Substitutions in a minibinder against a family 43 glycosylhydrolase

The binder covered a largely hydrophobic surface on a family 43 glycosylhydrolase from Paenibacillaceae. This surface took in the first strand of the target chain, the loop and helix after it, and a neighbouring patch of strands and loops. The binder, 64 residues long, met it mainly with three strands and a helix.

Target sequence: MELIQTTRLSLIDEGKRKIIWSPEPGGRYSHHLWAPEIHFLNGKWYIYYTANDGGGDDSRRICVLENESPNPMDGDWVWKGALGTPVPGLDGTVLKLSAQFYFLYAGYGHFPDYGSAIYIIRMSNPYTLTGDHVLLTAPTFSWEKQGGMAINEGPVMLHRNGRVFLIFSASTTWTEDYALGMLTRMKKMIQC

Starting binder: KKRTIIVIKAKSNDDDDDVVVVVVVLVYEDDDGEIKYQLVYKFAVKANEEELKKYLEKVEKLLQ

All structures and outcomes described here were predicted by computer, and none was measured. In each round, a script made one substitution in the parent, meaning the best design up to that point.

1. The first round put lysine in place of Ile8, a residue on the binder's first strand that nestled among target Met1, Leu3, Pro36 and Ile38. The variant ranked far worse than the parent and was dropped. It could not be placed reliably on the target, probably because burying a charge among these nonpolar side chains is costly.

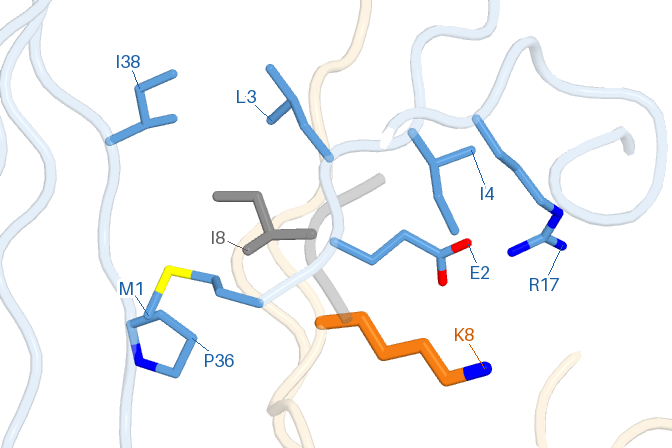
Lysine in place of binder Ile8 near target Met1, Leu3, Pro36 and Ile38, with the old side chain gray, the new one orange and target residues blue. Each close-up shows one of several predicted models, with close polar atoms joined by dashes; a bond that most other predictions lack is treated as absent in the text.

2. Tryptophan was tried in place of Val59, which rested against target Leu9 from the binder's helix. It scored far below the parent. No dependable bound arrangement emerged, and the large indole ring may have needed more room than this position offered.

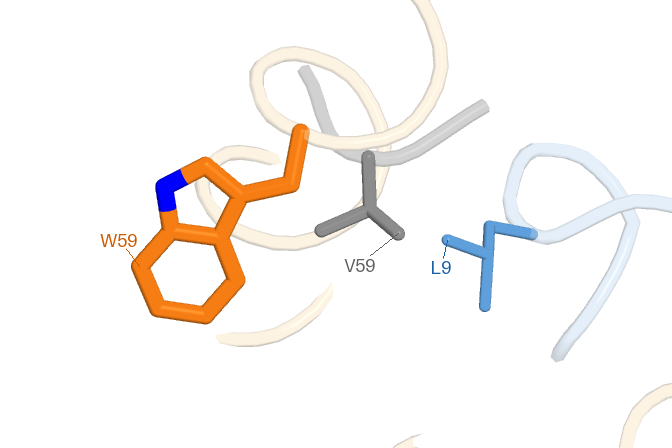
Tryptophan in place of binder Val59, with target Leu9.

3. Valine went in place of Ile6, a first-strand residue touching target Gln5, Pro72 and Met73. The change was predicted to be tolerated, with no real gain, so isoleucine stayed. Valine only grazed target Leu3, Ile4 and Pro72, but binder Ser12 and Asp14 gained hydrogen bonds to the backbone of target His32, perhaps offsetting the lighter packing.

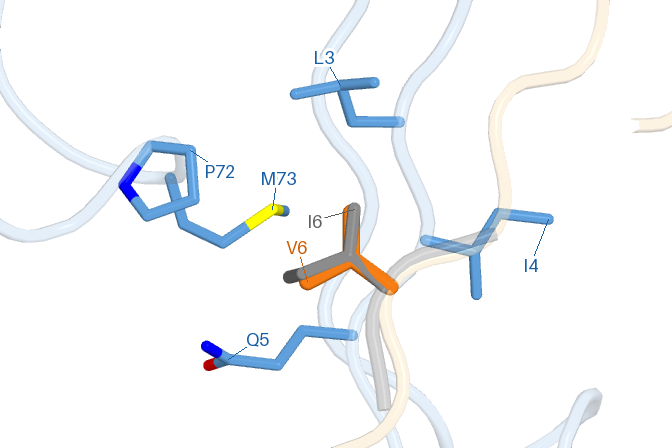
Valine in place of binder Ile6, with target Leu3, Ile4, Gln5, Pro72 and Met73.

4. Next came isoleucine in place of Thr4, which hydrogen-bonded from the first strand to the backbone of target Thr6. This ranked worse than the parent. The complex could not be modelled with confidence. Isoleucine is branched like threonine but has no hydroxyl, so losing that polar group was a possible cause.

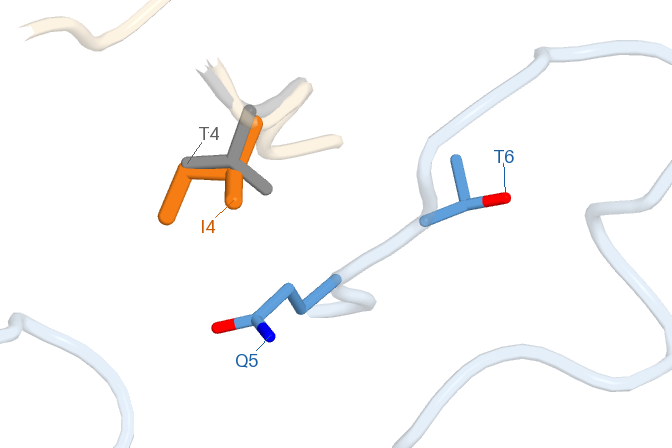
Isoleucine in place of binder Thr4, with target Gln5 and Thr6.

5. Arginine was put in place of Lys9, a first-strand residue that paired its backbone with target Glu2, touched target Ile4 and lay near the like charge of target Arg17. The variant scored below the parent. Arginine kept these contacts and added a salt bridge to Glu2. Elsewhere, binder Lys42 gained a salt bridge to target Glu37, while binder Asn13 lost its hydrogen bond to target Ser30. That loss may have mattered, but the contacts did not clearly explain the decline.

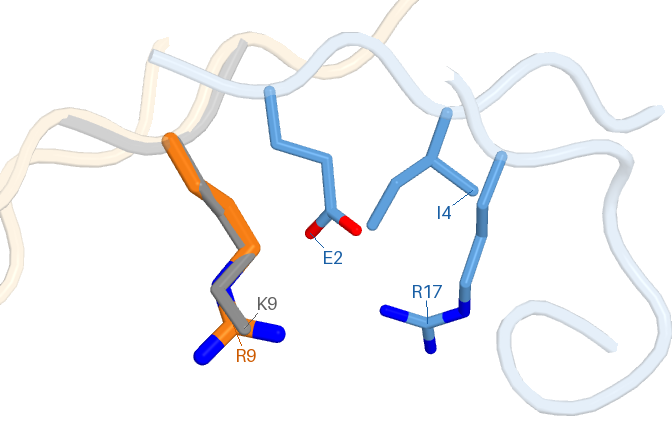
Arginine in place of binder Lys9, with target Glu2, Ile4 and Arg17.

6. On the helix, tyrosine went in place of Leu56, which lay against target Leu9 and Ile12. The design ranked better and became the parent. Tyrosine touched the same residues, although binder Leu63 lost contact with Leu9. The broad aromatic ring plausibly covered this hydrophobic patch more fully than leucine had.

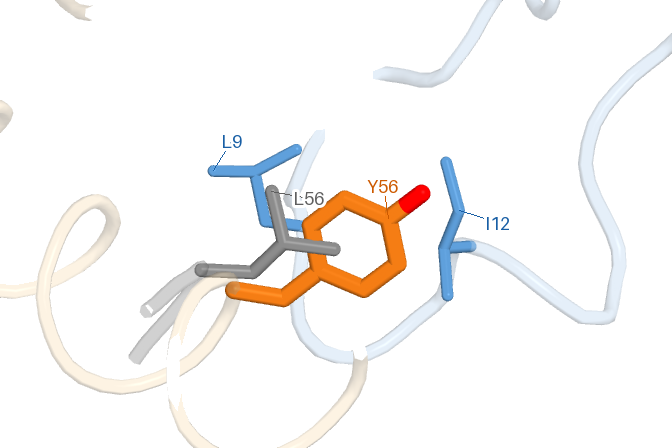
Tyrosine in place of binder Leu56, with target Leu9 and Ile12.

7. Lysine was then tried in place of Tyr56, the helix residue now covering target Leu9 and Ile12. This was predicted to be severely damaging, and tyrosine was retained. The variant had no reliable placement on the target. Since both leucine and tyrosine fared better, the patch appeared to need an uncharged, largely hydrophobic partner, even with target Asp13 nearby.

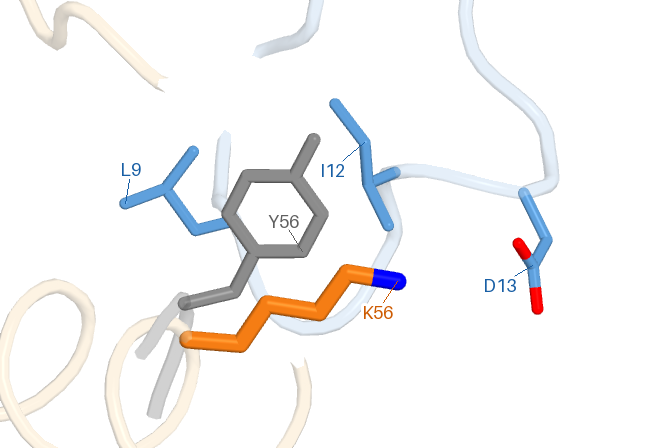
Lysine in place of binder Tyr56, laid onto the earlier design's pose, with target Leu9, Ile12 and Asp13.

8. This round put tyrosine in place of Val59, another helix contact for target Leu9. It ranked worse than the parent. The ring made only glancing contact with Leu9, although binder Asp14 gained a hydrogen bond to target His32 and binder Lys42 reached target Ala35. Together with the tryptophan result, this suggested that large aromatic side chains fitted poorly here.

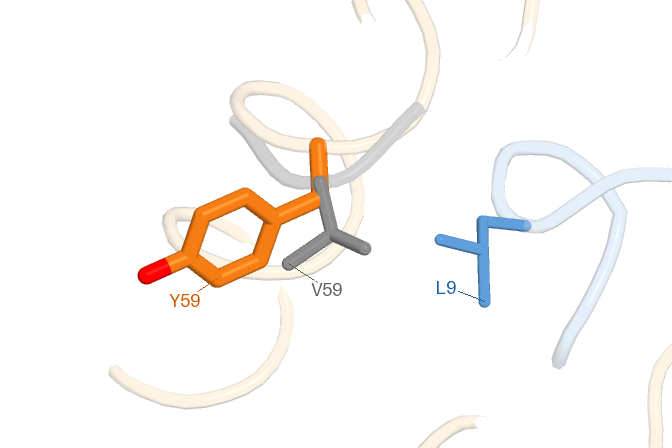
Tyrosine in place of binder Val59, with target Leu9.

9. Phenylalanine went in place of Val7, a first-strand residue that paired its backbone with target Ile4 and leaned on target Ile12. The design scored far below the parent. Its position on the target was left uncertain. A likely explanation was that the ring crowded the space beside Ile12 and disturbed the pairing of the strands.

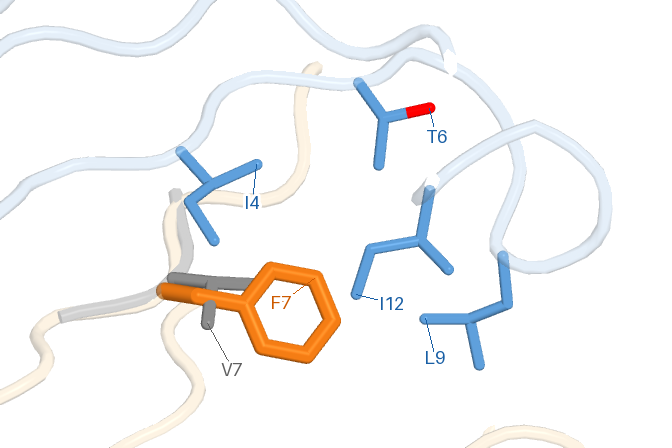
Phenylalanine in place of binder Val7, with target Ile4, Thr6, Leu9 and Ile12.

10. On the second strand, threonine was tried in place of Val23, which sat against target Pro36. The substitution was predicted to be advantageous and joined Tyr56 in the parent. Threonine, close to valine in shape, kept the packing and added a hydrogen bond to the Pro36 backbone, which probably helped. Binder Ile8, Lys42 and Leu63 also gained contacts with target Ile47, Glu37 and Leu9, respectively, while binder Lys9 lost touch with target Ile4.

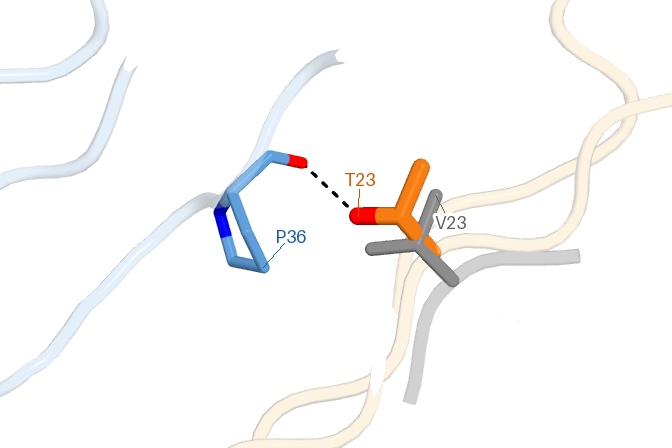
Threonine in place of binder Val23, with target Pro36.

11. Tyrosine was put in place of Glu60. This helix residue lay against target Arg8 and Leu9, formed a salt bridge with that arginine, and hydrogen-bonded to the backbones of target Leu9 and Ser10 and to the serine's side chain. The variant ranked far worse than the parent. Tyrosine merely rested on Ser10, and contacts shifted along the binder's first strand and the following loop. Losing the carboxylate's polar network seemed the main cost.

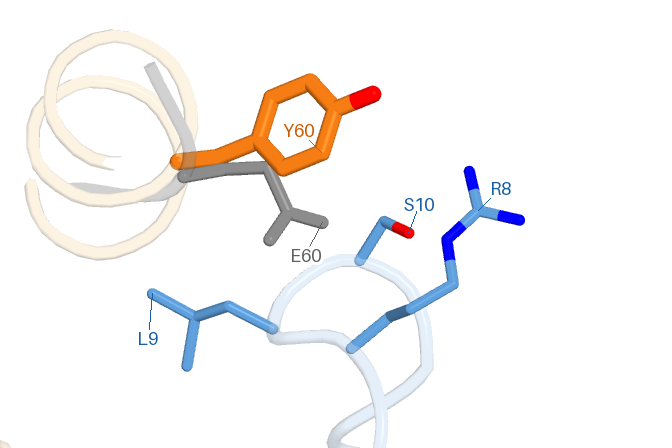
Tyrosine in place of binder Glu60, with target Arg8, Leu9 and Ser10.

12. Arginine in place of Lys9 came up again, now in a parent whose lysine still paired with target Glu2 near target Arg17 but no longer touched target Ile4. It scored about level with the parent and was not kept. Arginine preserved the pairing, regained Ile4 and remained close to Arg17, while binder Ser12 gained a hydrogen bond to target Leu33. In neither round did arginine remove the like-charge encounter, which may be why it brought no benefit.

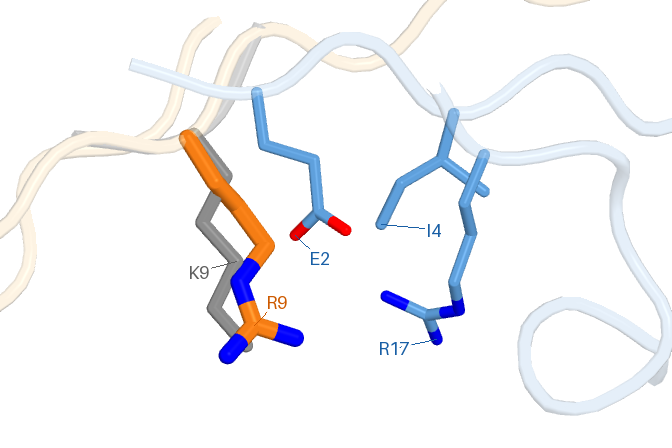
Arginine in place of binder Lys9, with target Glu2, Ile4 and Arg17.

13. Valine went in place of Ala10, a first-strand residue that in this parent touched only target Met1. The design scored above the parent and replaced it. Valine kept Met1 and also reached target Leu33 and Pro36. Its extra methyl groups probably filled spare hydrophobic space, and its preference for strands may have helped.

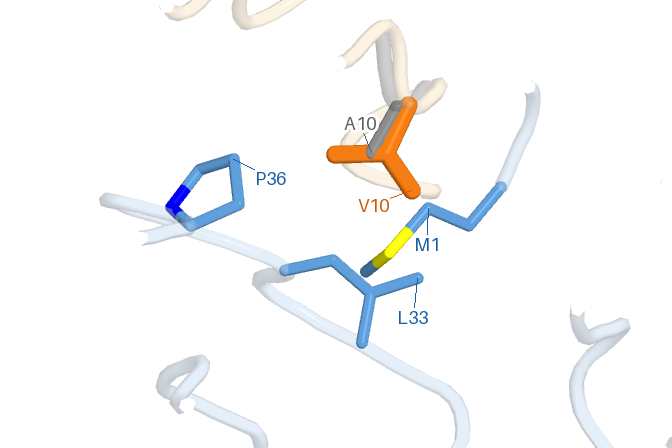
Valine in place of binder Ala10, with target Met1, Leu33 and Pro36.

14. In the loop after the first strand, threonine was tried in place of Ser12, whose backbone hydrogen-bonded to those of target His32 and Leu33. The variant ranked about the same as the parent, so serine remained. Threonine kept these bonds and touched target Trp34, while binder Leu63 lost target Leu9. An interaction made through the backbone was presumably insensitive to so modest a change.

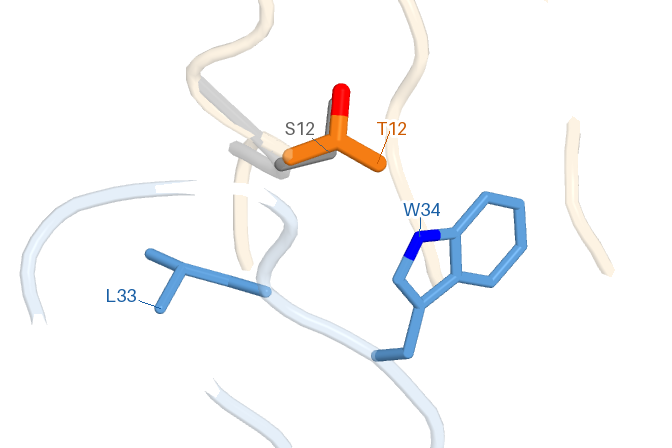
Threonine in place of binder Ser12, with target Leu33 and Trp34.

15. Threonine was put in place of Asn13, a loop residue that hydrogen-bonded to the backbone of target Ser30 and lay against target His31. This was predicted to be damaging, and the parent was kept. Threonine made no lasting contact, and binder Ser12 lost its backbone bonds to target His32 and Leu33. Binder Lys42 also shifted its packing from target Glu37 to Ala35. Asparagine's longer reach may have held the whole loop against the target.

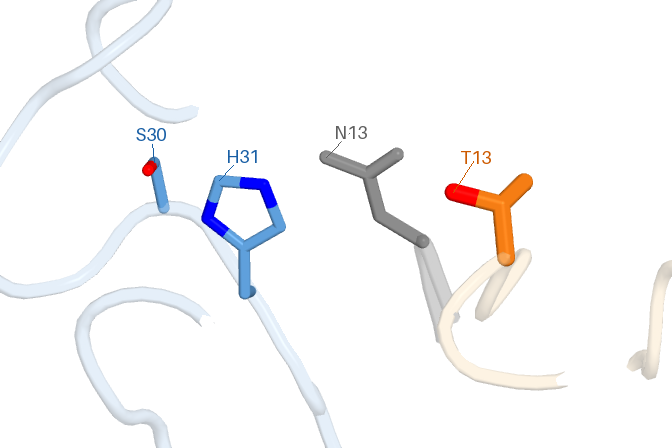
Threonine in place of binder Asn13, with target Ser30 and His31.

The best design came from round 13 and carried valine in place of Ala10, threonine in place of Val23 and tyrosine in place of Leu56. It ranked far better than the starting binder, and its interface was predicted with confidence.

Final binder: KKRTIIVIKVKSNDDDDDVVVVTVVLVYEDDDGEIKYQLVYKFAVKANEEELKKYYEKVEKLLQ

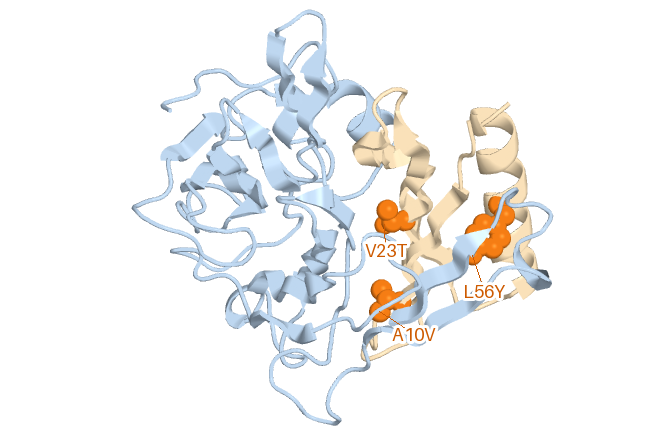
The whole final complex, with the target pale blue, the binder pale orange and the side chains that differ from the start as orange spheres.

The predictions favored a binder whose first strand paired with the target's through the backbones of binder Ile5, Val7 and Lys9. Along that strand they favored aliphatic side chains of matching size: valine at 7 and 10, isoleucine at 8, and either at 6. Binder Val25, Val27, Ile35 and Tyr37 covered the patch around target Ile38, Phe40 and Trp45, though they were never varied. Over target Leu9 and Ile12, the preferred helix had tyrosine at 56 and a compact valine at 59.

The predictions also favored polar side chains able to reach the target's backbone: asparagine at 13, threonine at 23 and glutamate at 60. Threonine was preferred to isoleucine at 4, although its hydrogen bond was absent from the final model. Arginine at 9 and threonine at 12 offered no advantage despite added contacts. The changes most strongly disfavored were lysine at the hydrophobic positions 8 and 56, and bulky rings at 7, 59 and 60.